# Mutating a nanobody against a penicillinase repressor

The target was a penicillinase repressor from Halobacteria, possibly a single domain of the full protein. Its binding site lay mostly on helices and mixed aromatic and aliphatic side chains with charged and polar ones.

Target sequence: MTMRDQIWNAALEQLVAKGKFKAAEVMDELDLSERQRQTVRRTLRQLEEQGWLSRESKQSGIWRLGKKGRMLLNVSEDTIDESRE

The binder was a 124-residue nanobody, whose framework carries three variable loops, CDR1, CDR2 and CDR3.

Starting sequence: QVQLQESGGGLVQTGGSLRLSCKASGRTAGISRMAWSRQAPGKQREFVASIDGGGDSTYYSGSVKGRFTVSRDNAKETVYLQMNDLKPEDSAVYYCAAFKWEDDDDDIILFAYWGRGTQVTVSS

This is the structural model for those sequences.
């Protein structure tokens, strides 16, 4: 399993559970060092450019499911809250 | 490039069980996460379950948790959905999905592939 697979899996776990995540949460789950933070951020930005993830702005630290991801998984913050019960 | 074929759908009574299968073929190297979604007439497609490439990490929608189990046999390139205690509201076309990474120079690209679906009908 490549590092990008691990990053996507960790992000998806957070999105299904909480509807959002920060890069630090992905790094903590994967036990990654600060040295790897730029690699994590680059991967998240590439996923955003492809429509899998989204942010309110490029300066936001909060990542959410993008349009492409919603079309496939049909998940929203409201739906996620209902699913957590 | 990747083809997915669902099977195992059918007609079953309330409280019954079914097991769906989805076999991946074609250029399957690089498939990571696989998932199930469903769509009933007049409704939006909704997430049902997913499983990671290793088969260890699973997620379920709240409506199926405790009743459905997703599993994976990587040697057969097949994902399964065991559906127990079926209810009329589980009636839908069930779709399999596979996620695959491709490299393109310095970029990574995540693709999703969908199957044609298999009908599940739960009678009262």
């Amino acid at each position: 399993m490549t590092m990008r697979d691990q990053i996507w899996n960790a992000a998806l776990e957070q999105l299904v559970a909480k509807g959002k995540f920060k890069a630090a949460e992905v790094m903590d789950e994967l036990d990654l060092s600060e040295r790897q933070r730029q690699t994590v951020r680059r991967t998240l930005r590439q996923l955003e450019e492809q429509g899998w993830l989204s942010r309110e702005s490029k300066q936001s630290g909060i990542w959410r499911l993008g349009k492409k991801g919603r079309m496939l998984l049909n998940v929203s913050e409201d739906t996620i809250d209902e699913s957590r019960e | 490039q990747v083809q997915l074929q669902e099977s195992g759908g059918g007609l079953v009574q309330t409280g019954g069980s079914l097991r769906l299968s989805c076999k991946a073929s074609g250029r399957t190297a690089g498939i990571s996460r696989m998932a199930w979604s469903r769509q009933a007439p007049g409704k939006q497609r909704e997430f049902v379950a997913s499983i990671d490439g290793g088969g260890d990490s699973t997620y379920y929608s709240g409506s199926v948790k405790g009743r459905f189990t997703v599993s994976r046999d990587n040697a057969k390139e097949t994902v399964y959905l065991q559906m127990n205690d079926l209810k009329p509201e589980d009636s839908a076309v069930y779709y399999c999905a596979a996620f695959k990474w491709e490299d393109d120079d310095d970029d990574i690209i995540l693709f999703a592939y969908w199957g044609r679906g298999t009908q599940v009908t739960v009678s009262s």

All structures and binding outcomes described here were predicted by a model, and none was measured. Residues are numbered sequentially along each chain, without an antibody numbering scheme. Every mutation was in the binder, and each trial began from the running best, initially the starting design.

## Trial 1: W101F and I108V

In CDR3, W101 lay against target R4, D5, W8 and L47 and hydrogen-bonded to D5, while I108 touched target R4, T43 and Q46. One would expect the W101F/I108V variant to bind about as tightly as the running best, which stayed in place.

F101 kept the packing but, lacking the indole NH, lost the hydrogen bond. V108 retained target R4 and a backbone hydrogen bond to Q50. The surviving contacts apparently sufficed.

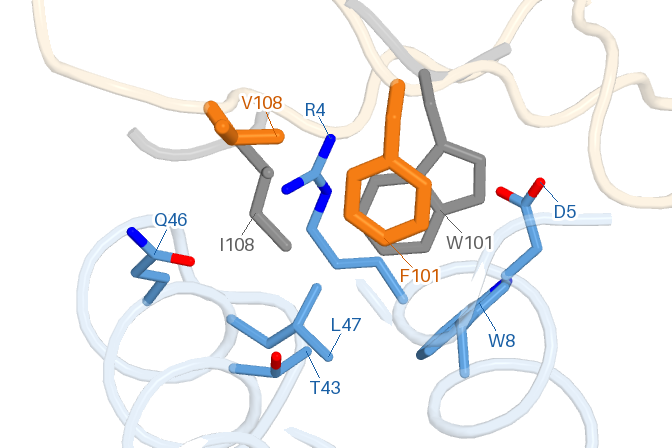
W101F and I108V beside target R4, D5, W8 and Q46, with old side chains gray, new ones orange and target residues blue. Only one of the repeated predictions is pictured each time, with dashes for its possible hydrogen bonds; a bond that most other predictions lack is treated as absent in the text.

## Trial 2: S57L and L110V

S57 in CDR2 had no steady partner. L110 in CDR3 nestled against target W8, L47 and W52, its backbone hydrogen-bonding to Q50 and W52. As for S57L/L110V, the binder ended up binding worse in the prediction, and the pair was dropped.

No reliable arrangement of the complex emerged. Valine may have been too short for that hydrophobic patch, although S57L could have contributed.

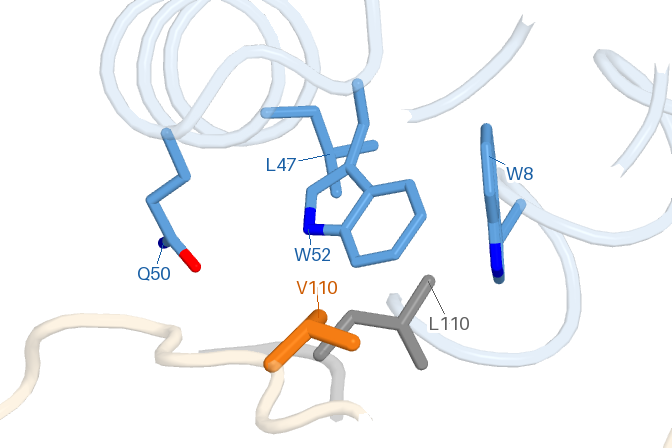
L110V with target W8, L47, Q50 and W52.

## Trial 3: D52Y and Y59W

In CDR2, D52 grazed target N9, while Y59 rested on target E13 and V16 and hydrogen-bonded to E13. By the model's reckoning, the D52Y/Y59W variant was about as good a binder as the running best, which was retained.

Its placement was uncertain, so contacts could not explain how the larger aromatics were accommodated.

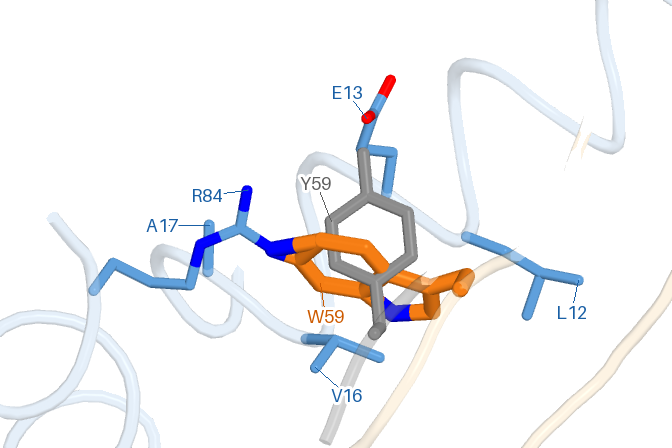
Y59W near target L12, E13 and V16.

## Trial 4: I109L and A112D

In CDR3, I109 touched target Q50 and A112 touched target W52. The I109L/A112D form was predicted to grip the target more tightly and became the running best.

Both contacts persisted, and D112 added a salt bridge to target K68. Elsewhere, framework F47 reached target N74, while binder I108 lost its backbone bond to target Q50. Pairing a carboxylate with lysine plausibly drove the gain, though neither mutation was tested alone.

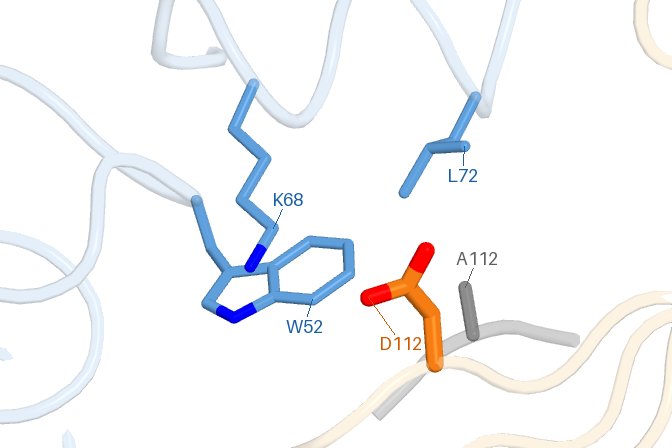
A112D with target W52, K68 and L72.

## Trial 5: R33H, L109Q and D112H

R33 in CDR1 hydrogen-bonded to target N9 and leaned on L12. Binder L109 touched target Q50, and D112 met target W52 and K68. According to the model, these mutations strongly disfavored complex formation, and they were discarded.

The variant could not be placed with confidence. Histidine offers neither arginine's reach nor aspartate's negative charge, so several interactions may have failed together.

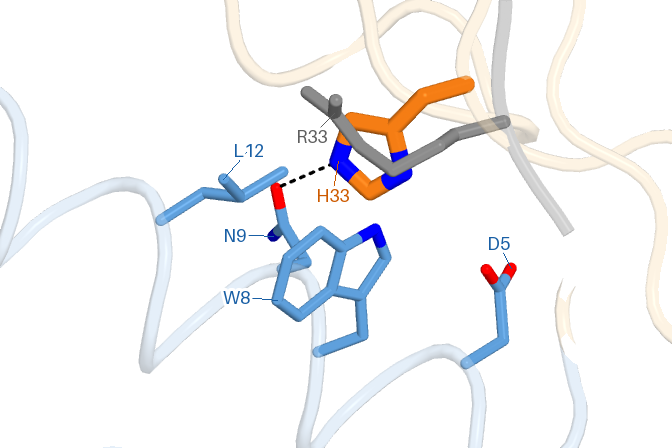
R33H near target D5, W8, N9 and L12.

## Trial 6: D106N and L110I

D106 in CDR3 only brushed target R42, whereas L110 occupied the patch formed by target W8, L47 and W52. One would expect the D106N/L110I variant to bind far more weakly than the running best, so it was set aside.

There was no dependable structure to inspect. Isoleucine matches leucine in size but branches closer to the backbone, which might have spoiled the fit.

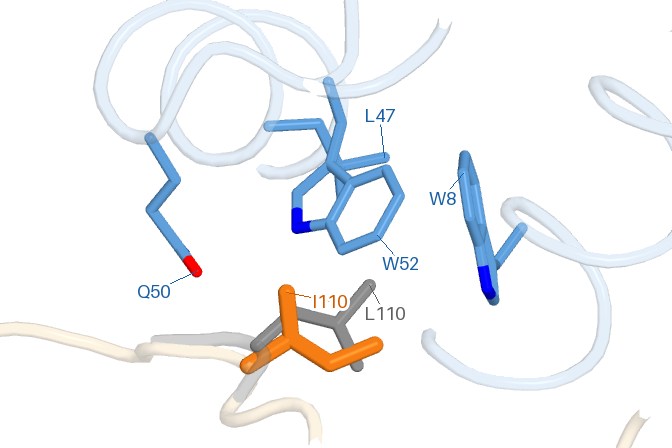
L110I with target W8, L47, Q50 and W52.

## Trial 7: S57D and L110I

The same replacement of L110, at the target's hydrophobic patch, was paired with a mutation of S57, which now grazed target E13. As for S57D/L110I, the binder ended up with far worse predicted binding, and the running best stood.

The geometry was again unresolved. Aspartate could have repelled target E13, but two large losses sharing L110I cast more suspicion on the isoleucine.

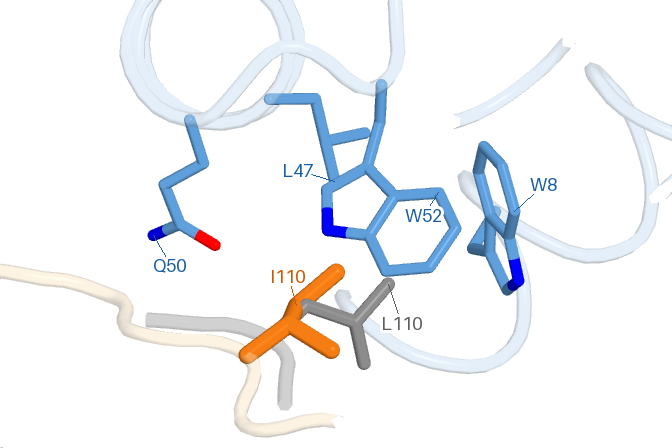
L110I amid target W8, L47, Q50 and W52.

## Trial 8: S57K and D112A

Binder S57 lightly touched target E13, while D112 rested on target W52 and paired with K68. By the model's reckoning, the S57K/D112A variant was a weaker binder than the running best and was not kept.

K57 formed a salt bridge with target E13, while A112 kept target W52 but lost K68. The binder also shifted, and its W101 gained packing on target D5. The new salt bridge seemingly could not offset the lost one or the shift.

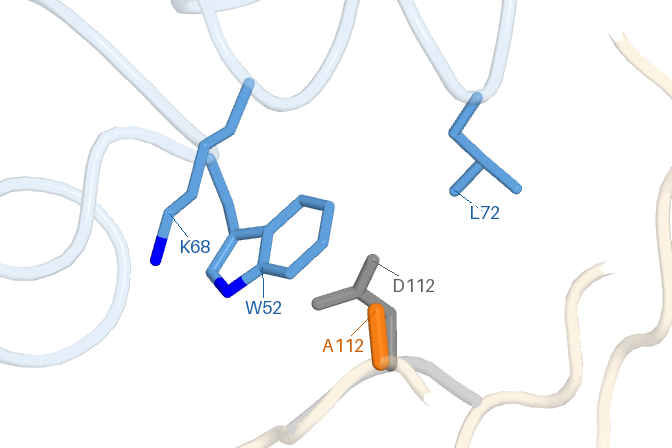
D112A beside target W52, K68 and L72.

## Trial 9: S32A and D106G

S32 in CDR1 skimmed target D5 and W8, and D106 in CDR3 skimmed target R42. The S32A/D106G form gripped the target more tightly in the model and became the running best.

A32 only grazed target D5, and G106 had no lasting partner, so contacts did not explain the gain. Glycine may have let CDR3 bend more comfortably.

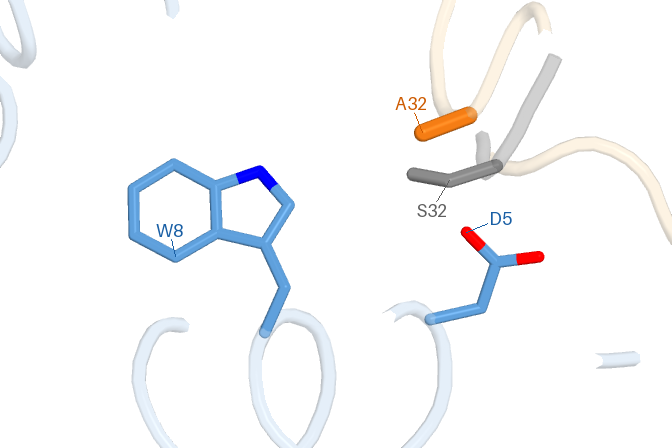
S32A with target D5 and W8.

## Trial 10: A32S and F111V

Binder A32, in marginal contact with target D5, returned to serine, while F111 in CDR3, which brushed target Q50, became valine. The prediction was that A32S/F111V favored complex formation, and both were carried forward.

S32 now hydrogen-bonded to target D5, V111 made no steady contact, and binder D52 lost a hydrogen bond to target N9. The hydroxyl may have helped, but serine had lacked this bond before trial 9, suggesting that its surroundings mattered.

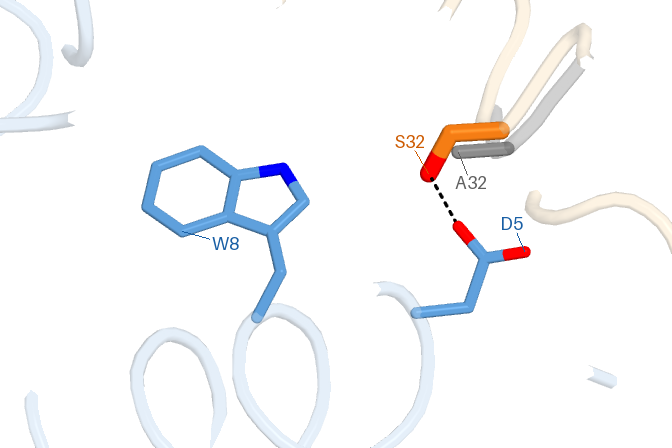
A32S with target D5 and W8.

## Trial 11: L109R and L110R

Of these neighboring CDR3 leucines, L109 lay on target Q50 and L110 on target W8, L47 and W52. One would expect the L109R/L110R variant to bind far more weakly than the running best, and it was rejected.

No trustworthy placement was found. Burying arginine's charge in a hydrophobic patch is generally costly, making L110R the likelier cause.

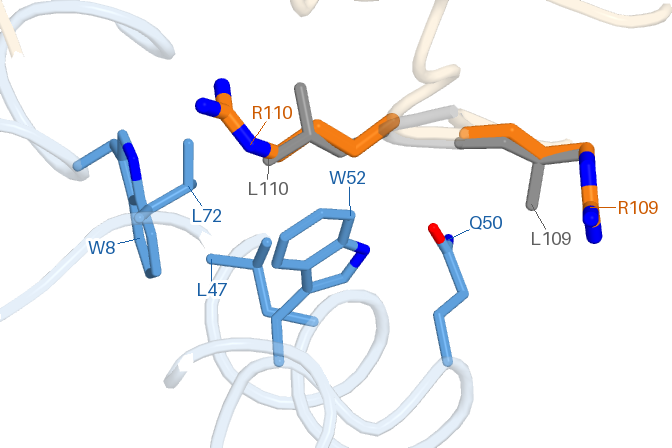
L109R and L110R near target W8, L47, Q50 and W52.

## Trial 12: A29S, G53S and D107G

A29 in CDR1 and G53 in CDR2 had no consistent target contact, and D107 in CDR3 just reached target Q46. As for A29S/G53S/D107G, the binder ended up binding better in the computation and became the running best.

The contacts at these positions were unchanged and offered no explanation. Altered loop flexibility or reduced negative charge might have contributed.

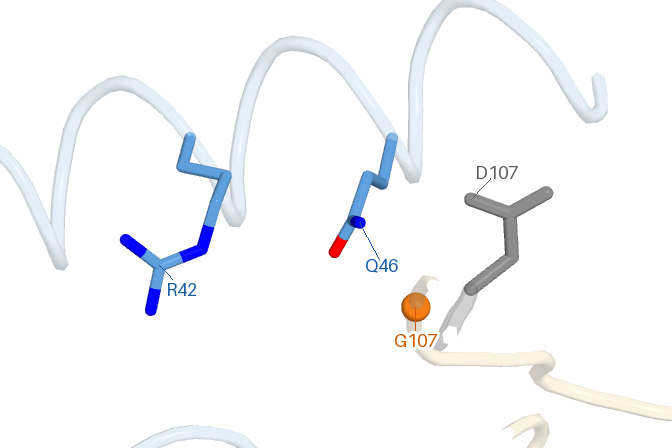
D107G beside target R42 and Q46.

## Trial 13: W101Y and L109F

Binder W101 still covered target R4, D5, W8 and L47, with a hydrogen bond to D5, and L109 touched target Q50. By the model's reckoning, the W101Y/L109F variant was a far weaker binder than the running best and went no further.

Its position on the target was uncertain. Tyrosine's hydroxyl may have suited the tryptophan site poorly, or phenylalanine may have crowded target Q50.

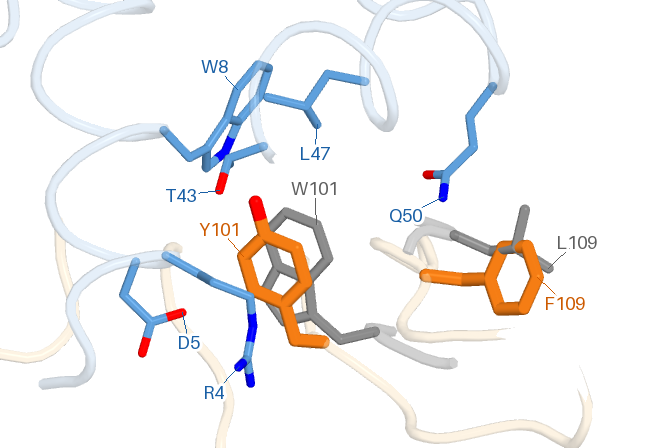
W101Y and L109F with target R4, D5, W8, L47 and Q50.

## Trial 14: W101F and G107E

Binder W101, with the same contacts, was mutated alongside G107, which grazed target Q46. The W101F/G107E form was computed to grip the target less tightly and was dropped.

F101 lost target L47 and the hydrogen bond to D5, although E107 hydrogen-bonded to target Q46 and binder D112 regained packing on target W52. Because W101F had been tolerated in trial 1, either its cost depended on context or replacing glycine with glutamate hurt the loop.

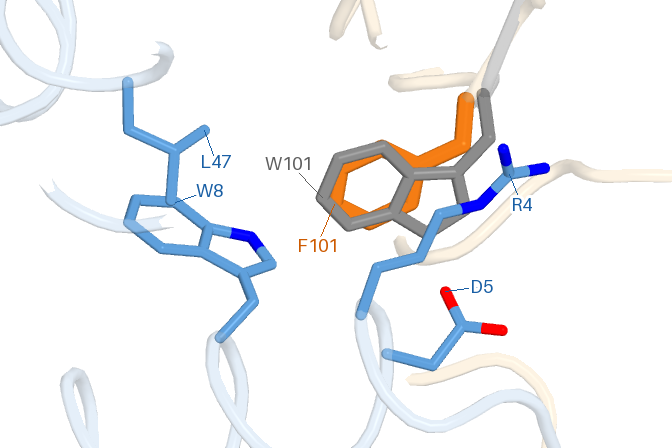
W101F beside target R4, D5, W8 and L47.

## Trial 15: S32P, Y59W and F99L

Binder S32 hydrogen-bonded to target D5, Y59 now lay on target L12, V16 and L73, and F99 in CDR3 touched target W52, M71 and L72. Together the mutations were predicted to strongly disfavor complex formation, and none was kept.

P32 met target W8, W59 exchanged target L73 for V75, and L99 touched target W52 and L73. Binder D112 also gained target W52. Losing the serine's hydrogen bond and the phenylalanine's broad face probably outweighed these new contacts.

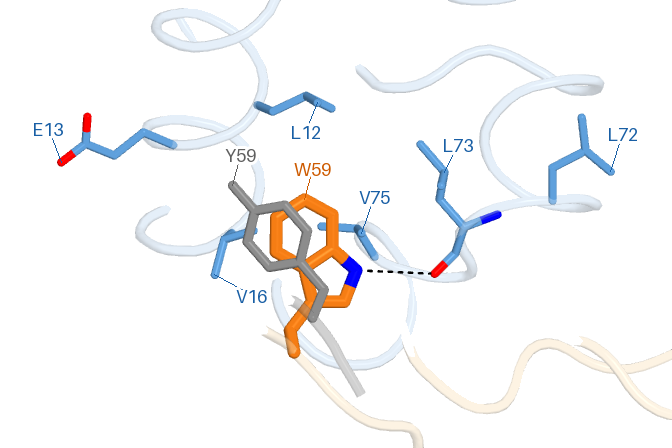
Y59W near target L12, V16, L73 and V75.

## Trial 16: Y59N and I108V

Binder Y59 spanned target L12, V16 and L73, while I108 touched target R4 and Q46 and again made a backbone bond to Q50. One would expect the Y59N/I108V variant to bind far more weakly, so the running best remained.

N59 kept only target V16, and V108 only target R4. The binder shifted, its S57 hydrogen-bonding to target E13 and its F99 leaving target L72. Since I108V had been tolerated in trial 1, removing the aromatic ring seemed the likelier cause.

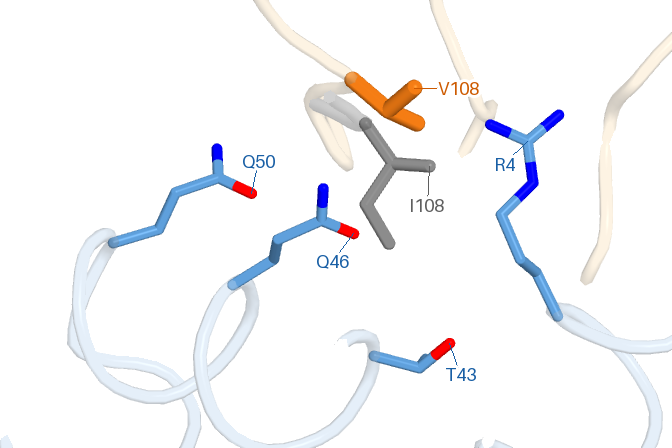
I108V with target R4, T43, Q46 and Q50.

## Trial 17: S32L and R33Q

In CDR1, S32 hydrogen-bonded to target D5, while R33 bonded to target N9 and lay along L12 and L72. As for S32L/R33Q, the binder ended up binding far worse in the model, and both were discarded.

L32 packed against target W8 and Q33 hydrogen-bonded to it, but their former contacts vanished, as did binder W101's packing on target D5. Leucine's bulk and glutamine's shorter reach may both have disturbed this region.

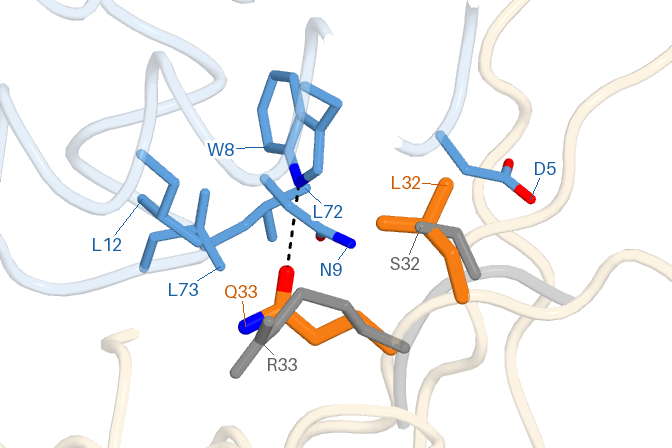
S32L and R33Q near target D5, W8, N9, L12 and L72.

## Trial 18: S32R and S50G

Binder S32 hydrogen-bonded to target D5, and S50 in CDR2 to the backbone of target L72. By the model's reckoning, the S32R/S50G variant was a far weaker binder than the running best and was not adopted.

No convincing complex emerged. Arginine may have been too large despite the nearby acid, and glycine has no hydroxyl to offer the target backbone.

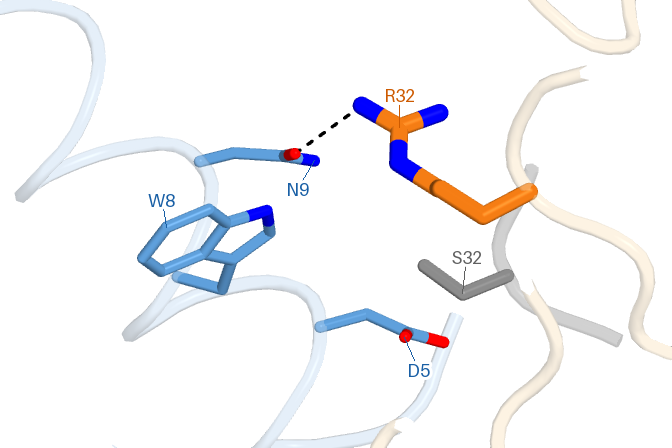
S32R beside target D5, W8 and N9.

## The final design

The overall best came from trial 12 and was predicted to bind far better than the start, with a confidently modelled interface. It carried A29S, G53S, D106G, D107G, I109L, F111V and A112D, with position 32 back at serine.

Final sequence: QVQLQESGGGLVQTGGSLRLSCKASGRTSGISRMAWSRQAPGKQREFVASIDSGGDSTYYSGSVKGRFTVSRDNAKETVYLQMNDLKPEDSAVYYCAAFKWEDDDGGILLVDYWGRGTQVTVSS

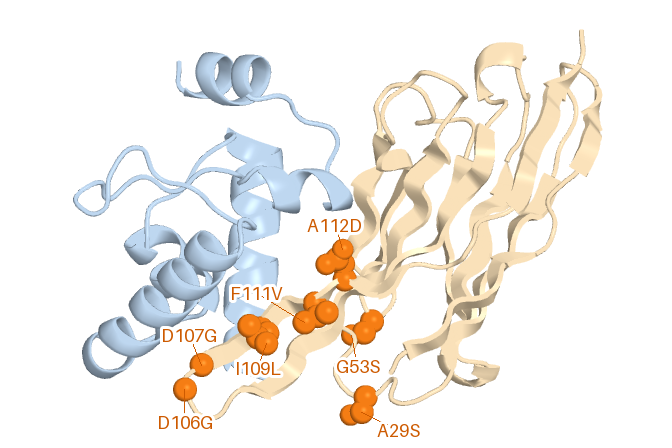
The whole final complex, with the target pale blue, the binder pale orange and side chains that differ from the start as orange spheres.

## What this target wants from a binder

The predictions favored a hydrophobic center supplied by CDR3: leucine at 110 against target W8, L47 and W52, tryptophan at 101 against target R4, D5, W8 and L47, and phenylalanine at 99 against target W52, M71 and L72. Aliphatic residues at 108 and 109 lay alongside, while an aromatic at 59 covered target L12, V16 and L73.

Around that center, the favored design paired binder D112 with target K68, and the untested binder D103 with target R4. Binder S32, R33 and S50 hydrogen-bonded to target D5, N9 and the L72 backbone, respectively. Glycines at binder positions 106 and 107 accompanied gains without adding contacts.

The predictions argued most consistently against replacing binder L110, even with isoleucine or valine, and against anything larger than serine at 32. Variants that gave up R33, D112 or the ring at 59 also fared poorly. Because mutations always came in combination, each of these preferences remained an inference.